# A minibinder against dTDP-4-dehydrorhamnose 3,5-epimerase, edit by edit

The target is dTDP-4-dehydrorhamnose 3,5-epimerase from Pseudomonadota, an enzyme in the bacterial pathway that makes dTDP-L-rhamnose.

Target sequence: MEVLQTPLPGLLLLRPRLIGDHRGAFMEAFNPQAFTQATGWTGQWWQDNHSWSHAGVLRGLHAQKEPSPQGKLVRVLQGEIYDVAVDCRHDSPTFGHWHGFRLSAENRLQVWLPPGFAHGFLALSAAEVSFKVSAPPDASATLAIRWNDPRLAIDWPLDGARPILSAADAAAPFWPC

The starting minibinder has 63 residues: MTPFEKEIVKDLKQLAHMIVVLGEFIKNGAASENGQINGADGVIDMAELIENKIKKHIKEDGQ

A model of the two together, with the target as the first chain:
Amino acid sequence: MEVLQTPLPGLLLLRPRLIGDHRGAFMEAFNPQAFTQATGWTGQWWQDNHSWSHAGVLRGLHAQKEPSPQGKLVRVLQGEIYDVAVDCRHDSPTFGHWHGFRLSAENRLQVWLPPGFAHGFLALSAAEVSFKVSAPPDASATLAIRWNDPRLAIDWPLDGARPILSAADAAAPFWPC
Amino acid sequence: MTPFEKEIVKDLKQLAHMIVVLGEFIKNGAASENGQINGADGVIDMAELIENKIKKHIKEDGQ
Repeated sequence: MEVLQTPLPGLLLLRPRLIGDHRGAFMEAFNPQAFTQATGWTGQWWQDNHSWSHAGVLRGLHAQKEPSPQGKLVRVLQGEIYDVAVDCRHDSPTFGHWHGFRLSAENRLQVWLPPGFAHGFLALSAAEVSFKVSAPPDASATLAIRWNDPRLAIDWPLDGARPILSAADAAAPFWPC
Repeated sequence: MTPFEKEIVKDLKQLAHMIVVLGEFIKNGAASENGQINGADGVIDMAELIENKIKKHIKEDGQ
């Protein structure tokens, strides 16, 4: 498994090894021992989620706060997304900073967001996204941040277009700081 | 202050901070062109929200 560091401490980019032959290819999409060796994560996995998004759909930004913070492992099964993580850890040297990734079925990149990050993505094509979460859903602990917050200035590759949003995401609060 | 005035003061403080931060990003080149456009869209959204609250309040008092 290839592990790539990011400018945000603990936020990691992962790429499983691909084994190919005349029939196609194989990879271990998730191996718990390899994941722990790469990330140091020893927590439990609670749920795997799958989303289907049309091109131009933006989902996020979302986090789950204490007492049940979530780590997330994000990968793309079909298409391509621009995936964004925002550091919401108050004691972090990169608090309020963000980083973006192009993730696709073609590049097989996965992003590990440890607990304390907010997550969102823009579908650059019709996309199928899978993500593992480390804690049960807790509606009382939800954090949402508006996609177009000027204090984040996230470089969503929209070229001036507006994304397709749920009502909840369109009404998300701006970053409070 | 009335509850309405307290709400508008809070909103105006947030808008002012947004303008300062986005202005510094543009001045210093710290945000990409897309980041600047997306952030400016957020400033417009906040300004329109405040404008709509004020318009609604004025109509209610004028009756």

The site lies in the target's loops, mainly from Arg146 to Arg162 and around Phe174, and two binder helices face it. Every structure and binding outcome here is a computational prediction, and none comes from an assay.

Each trial edits the best design so far, called the parent. Residues numbered up to 63 below belong to the binder, and all higher numbers belong to the target.

## Where the helices meet the target's loops

Are aspartate in place of His17 and tyrosine in place of Gly42 likely to make the binder stickier? No, likely much less sticky. In the parent, His17 rests against the target's Arg151, and Gly42 grazes Asn148, Pro150 and Phe174. The variant cannot be placed reliably on the target. Tyrosine may be too bulky for that gap, but either edit could be responsible.

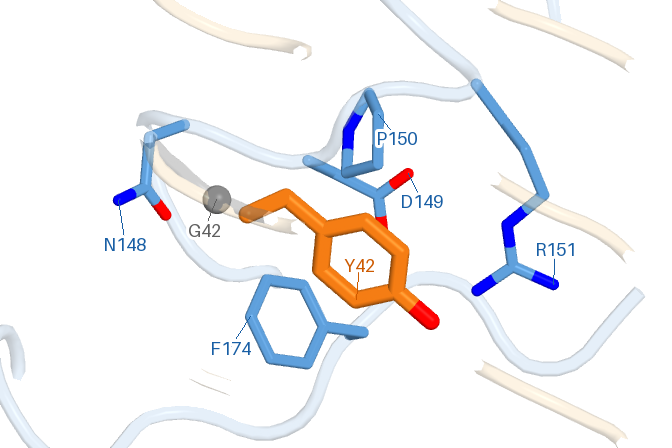
Tyrosine (new side chain, orange) in place of Gly42 (old residue, gray), overlaid on the parent's pose near target Asn148, Pro150 and Phe174 (blue). These views use one predicted model apiece and draw its polar contacts as dashes; some don't hold up in repeat predictions, and the text doesn't count them.

Is binding worse or better with glutamine in place of Gly35? Much worse, the prediction says. Glycine only brushes the target from Ala153 to Asp155, while glutamine hydrogen-bonds to the Ala153 backbone and presses against Asp155. Other contacts appear too, but Asn38 loses its bond to the Ile154 backbone, and Phe25 and Asn34 lose some packing. The extra bulk seems to unsettle the surrounding fit.

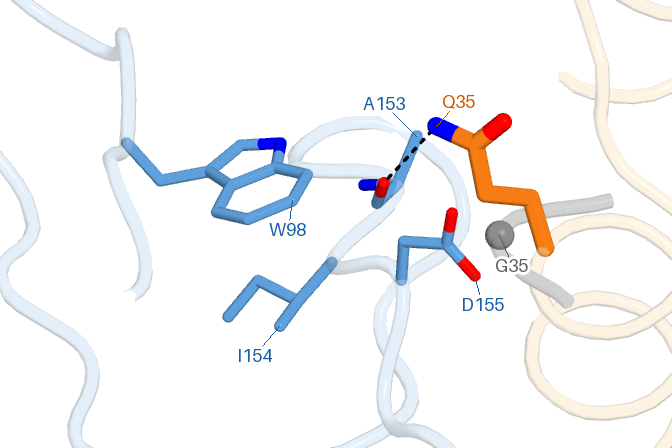
Glutamine in place of Gly35, beside target Ala153, Ile154 and Asp155.

Does isoleucine in place of Val43 favor or disfavor binding? It is predicted to favor binding, and the variant becomes the parent. Both side chains sit against the target's Pro150. Isoleucine's extra carbon may fit that nonpolar ring more snugly in this design, though it gains no new partner.

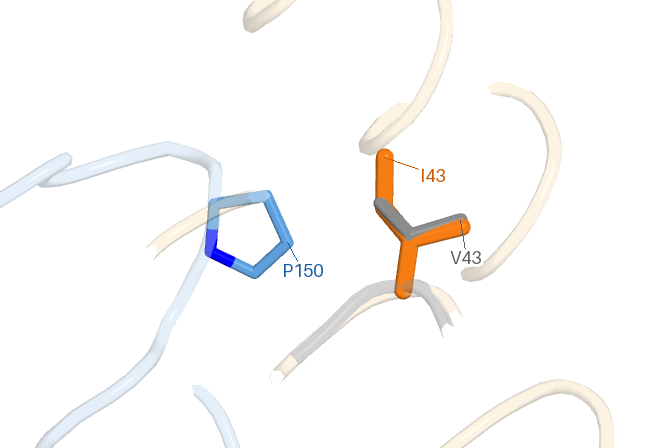
Isoleucine in place of Val43, beside target Pro150.

## The polar face of helix 2

Can I order asparagine in place of Asp45 without worrying about losing binding? No, binding likely drops sharply. Asp45 forms salt bridges with the target's Arg146 and Arg162 and a hydrogen bond with Asn148. Asparagine has nearly the same shape, yet the variant finds no convincing pose, which points to the missing negative charge.

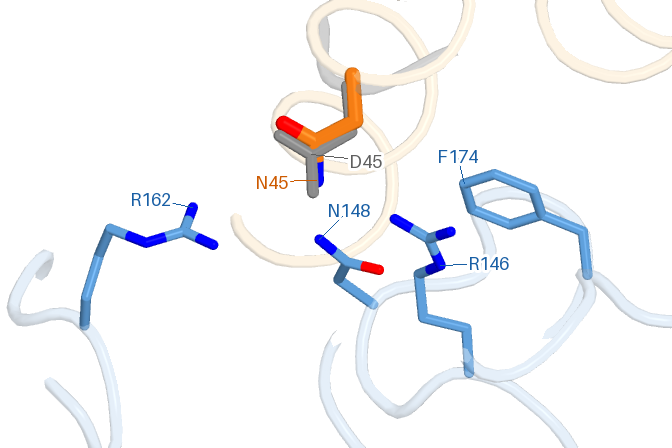
Asparagine in place of Asp45, overlaid on the parent's pose near target Arg146, Asn148 and Arg162.

Does glutamine in place of Asp41 turn this into a better or a worse binder? A worse binder, as modelled. Asp41 lies against Trp147 and pairs with the charge of Arg162. Glutamine merely leans on Arg162, and Asp45 loses its bridge to Arg146 as well. The two binder aspartates appear to work together.

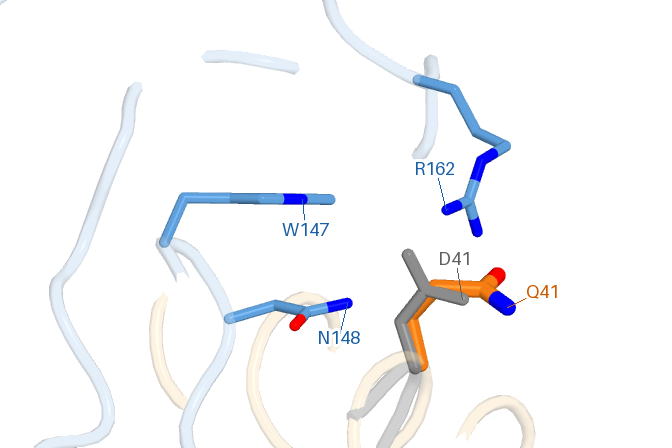
Glutamine in place of Asp41, with target Trp147, Asn148 and Arg162.

How does tyrosine in place of Asn38 rate: better, worse or equivalent? Far worse, by prediction. Asn38 nestles against Trp147 and Trp156 and hydrogen-bonds to the backbones of Ile154 and Trp156. Tyrosine keeps the Ile154 bond but settles against Asn148 and Ala153. The binder shifts, and helix 1 trades contacts with Pro150 and Arg151 for others. A compact amide, able to both donate and accept hydrogen bonds, probably suits this backbone better.

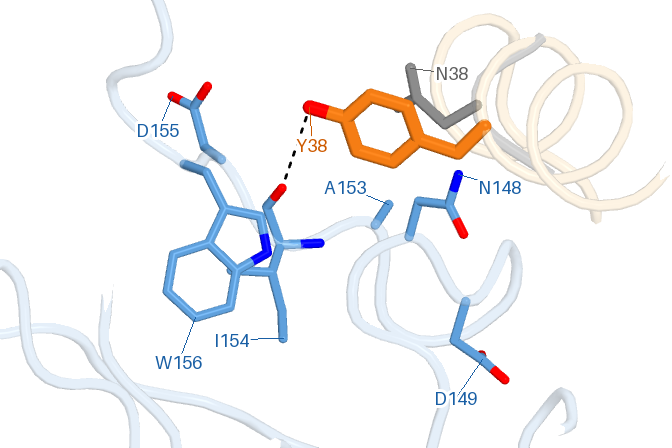
Tyrosine in place of Asn38 near target Asn148, Ile154 and Trp156, with the parent overlaid on the new pose.

Is serine in place of Asp45 likely to make the binder stickier? No, likely far less sticky. No dependable pose emerges. Serine is short and neutral, so it presumably cannot stand in for a carboxylate spanning Arg146 and Arg162.

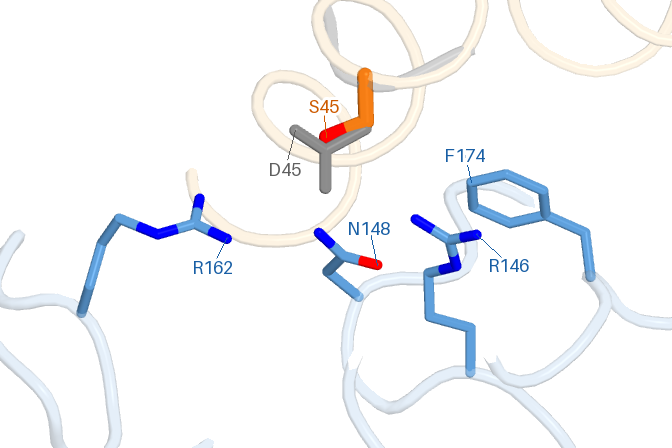
Serine in place of Asp45, overlaid on the parent's pose near target Arg146, Asn148 and Arg162.

Is binding worse or better with tyrosine in place of Ile37? Predicted binding is much worse. Isoleucine hardly reaches the target's Gly160, whereas tyrosine lies against it and hydrogen-bonds to its backbone. Asp41 also gains a bond to Asn148. These added contacts do not explain the loss.

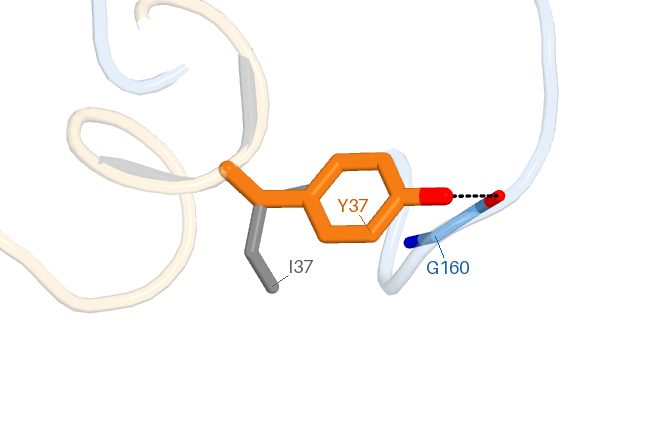
Tyrosine in place of Ile37, beside target Gly160.

## Around the target's Arg151 and Asp159

Do asparagine in place of His17 and isoleucine in place of Leu49 favor or disfavor binding? Together they favor computed binding, and both carry forward. Asparagine keeps histidine's hydrogen bond to Arg151 without the packing, while Met18 now reaches that arginine. Leu49 has no lasting target contact, and isoleucine just skims Arg146 and Phe174. Neither edit can be credited alone.

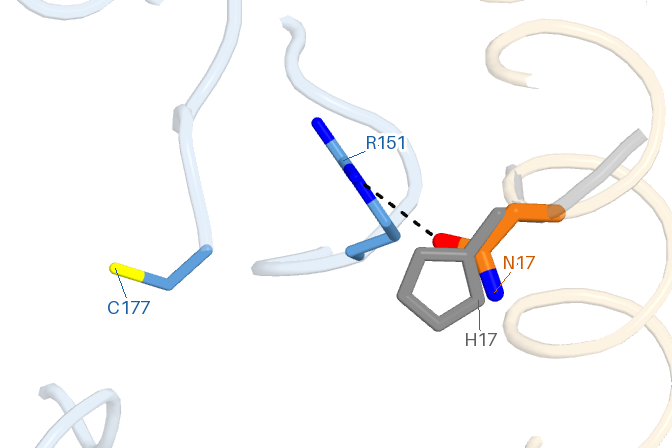
Asparagine in place of His17, with target Arg151 and Cys177.

Can I order arginine in place of Asn34 without losing binding? No, binding likely drops. Asn34 sits against Asp155 and Trp156 and hydrogen-bonds to the Asp159 backbone. Arginine touches Asp155 and Pro157 and makes a salt bridge with Asp159, but it also approaches the target's Arg102. That repulsion and the lost backbone bond may outweigh the new bridge.

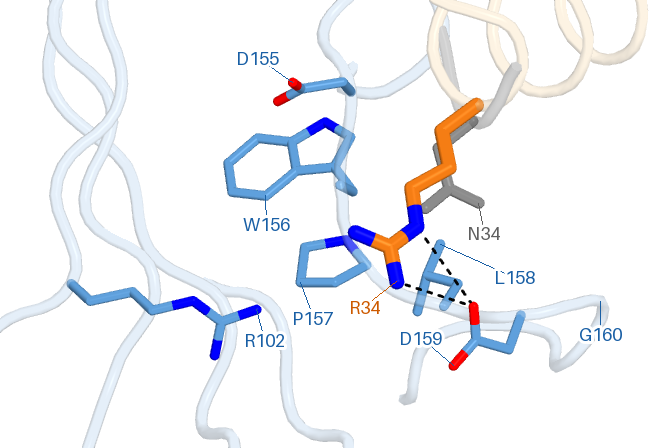
Arginine in place of Asn34, with target Arg102, Asp155, Pro157 and Asp159.

Would arginine in place of Met18 make a better or a worse binder? A much worse one is predicted. Methionine lies across Pro150, Arg151 and Phe174, and with arginine the binder has no well-defined placement. A positive charge is probably unwelcome on a largely nonpolar patch beside another arginine.

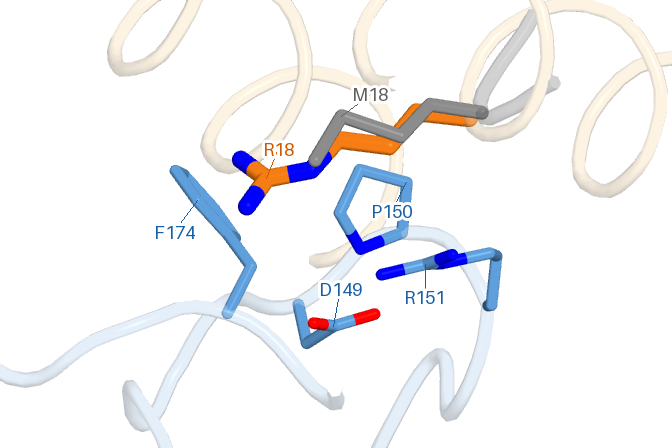
Arginine in place of Met18, overlaid on the parent's pose near target Pro150, Arg151 and Phe174.

## The rim near the target's Ala153, and its arginine pair

With lysine in place of Phe25, is the binder better, worse or equivalent? Better, as modelled, and lysine joins the parent. Phenylalanine rests on Arg151 and Ala153, while lysine makes only glancing contact with them and Leu152. A polar residue may suit this edge, but the contacts offer no clear reason for the gain.

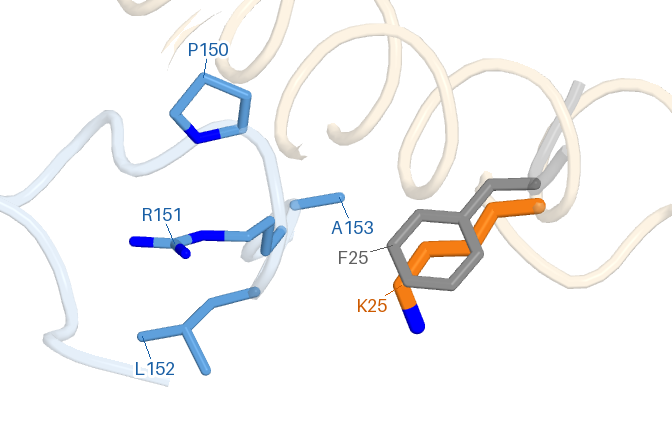
Lysine in place of Phe25, with target Arg151, Leu152 and Ala153.

Is aspartate in place of Ala31 likely to make the binder stickier? No, likely much less sticky. Ala31, in the binder's connecting loop, brushes Ala153, and aspartate brushes Leu152 too. Lys25 moves onto Arg151 as Met18 loses touch with it. Bringing an unpaired charge near the target could be costly, though these small shifts hardly account for so large a drop.

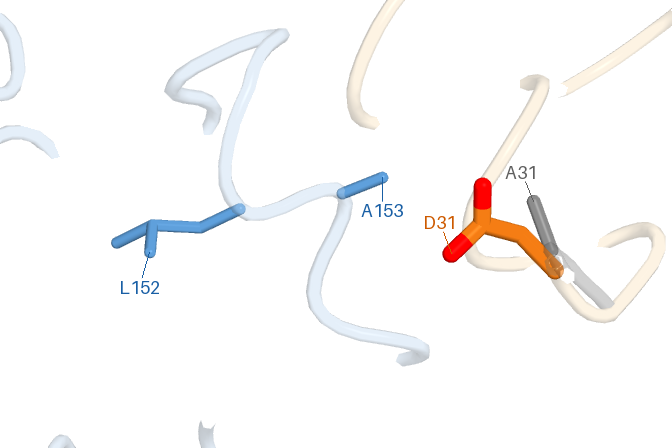
Aspartate in place of Ala31, beside target Leu152 and Ala153.

Is binding worse or better with arginine in place of Lys25 and glutamine in place of Asp45? It is expected to be worse. Arginine, like lysine, stays at the fringe of the interface. Glutamine hydrogen-bonds to Arg146 and Asn148, but both of aspartate's salt bridges vanish, and Asp41 comes off Trp147. Lost charge would fit the other Asp45 trials, although this pair does not isolate it.

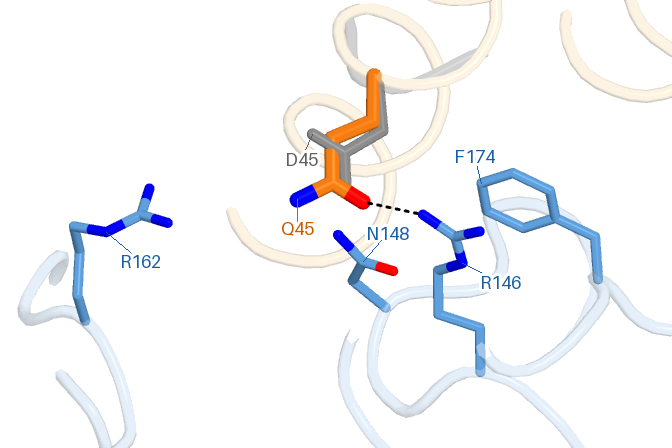
Glutamine in place of Asp45, with target Arg146, Asn148 and Arg162.

## The patch around the target's Pro150

Do phenylalanine in place of Asn17 and valine in place of Met18 favor or disfavor binding? They are predicted to disfavor it. Phenylalanine exchanges the Arg151 hydrogen bond for packing against Arg151 and Cys177. Valine keeps Pro150 but falls short of Arg151 and Phe174, and Met46 replaces Leu22 against Pro150. Either the lost bond or the shorter reach could matter.

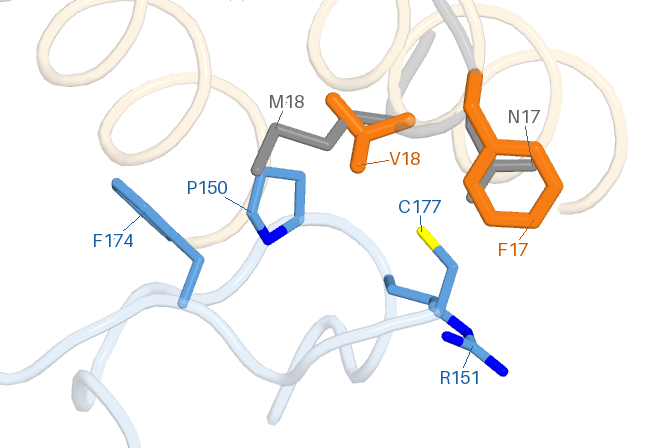
Phenylalanine in place of Asn17 and valine in place of Met18, with target Pro150, Arg151, Phe174 and Cys177.

Can I safely order asparagine in place of Met18 with glutamate in place of Lys25? No, binding likely falls steeply. The parent's Met18 covers Pro150, Arg151 and Phe174 while Lys25 skirts the rim, but the variant's pose is too uncertain to read. A polar amide may suit that patch poorly, and the charge reversal may also contribute.

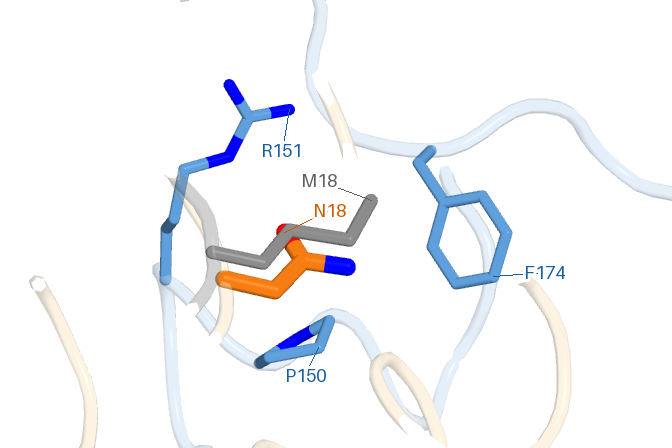
Asparagine in place of Met18, overlaid on the parent's pose near target Pro150, Arg151 and Phe174.

Does glycine in place of Met18 make a better or a worse binder? Neither: predicted binding stays comparable, and the parent keeps methionine. Glycine scarcely meets Pro150 and Arg151, but Gln14 picks up Phe174 and Met46 picks up Pro150. Other binder residues apparently compensate, so removing this side chain may be easier than giving it a charge.

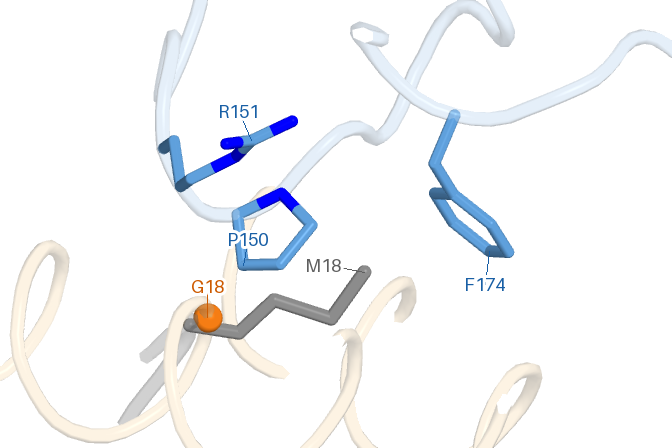
Glycine in place of Met18, with target Pro150, Arg151 and Phe174.

Is valine in place of Ile43 better, worse or equivalent? About equivalent in the model, so isoleucine stays. Both residues contact Pro150. This reverses an earlier gain at no clear cost, suggesting that isoleucine's advantage depends on the rest of the binder.

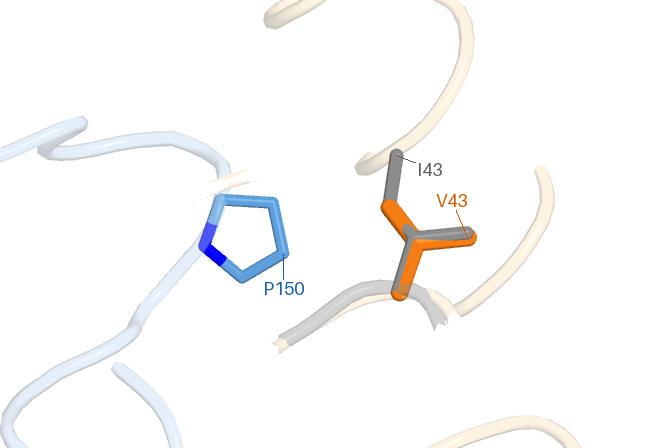
Valine in place of Ile43, beside target Pro150.

## Along the target's Ala153 and Asp155

Are proline in place of Lys25 and alanine in place of Gly35 likely to make the binder stickier? No, likely less sticky. Proline gives up lysine's faint target contacts. Alanine presses on Ala153 and Asp155, which glycine only grazes, and Asp41 loses its bond to Asn148. Proline may strain helix 1 and alanine may crowd the interface, but their effects cannot be separated.

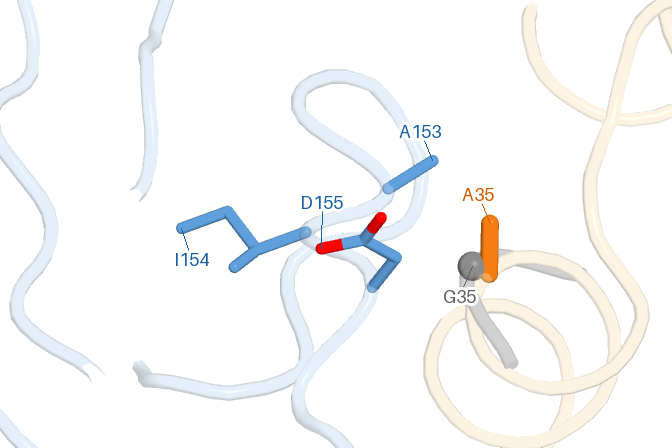
Alanine in place of Gly35, beside target Ala153, Ile154 and Asp155.

## What this target wants from a binder

The best design carries asparagine in place of His17, lysine in place of Phe25, and isoleucine in place of both Val43 and Leu49. Its interface is modelled with confidence, and it is predicted to bind far better than the starting design.

Final sequence: MTPFEKEIVKDLKQLANMIVVLGEKIKNGAASENGQINGADGIIDMAEIIENKIKKHIKEDGQ

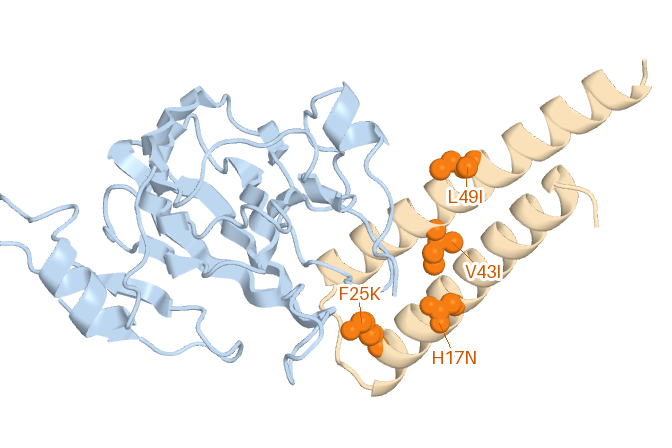
The final complex, with the target pale blue, the binder pale orange and the side chains that differ from the start as orange spheres.

On helix 2, the predictions favor negative charge at Asp41 and Asp45, facing the target's Arg146 and Arg162. They also favor small amides at Asn34 and Asn38, which hydrogen-bond to the target's backbone at Ile154, Trp156 and Asp159.

Around the target's Pro150, Arg151 and Phe174, they favor nonpolar cover, supplied by Met18, Val21, Leu22, Ile43 and Met46. There is some latitude here, since glycine at 18 and valine at 43 are each tolerated. At the edge, the favored design has a hydrogen-bonding residue at 17 and lysine at 25.

The predictions argue against neutralizing either aspartate, putting large residues at 34 or 38, or introducing arginine at 18, aspartate at 31 or tyrosine at 37. Gly35 is best left small, and perhaps Gly42 too, though it is only edited as part of a pair. Above all, they favor preserving the existing salt bridges and backbone hydrogen bonds over adding contacts with bigger side chains.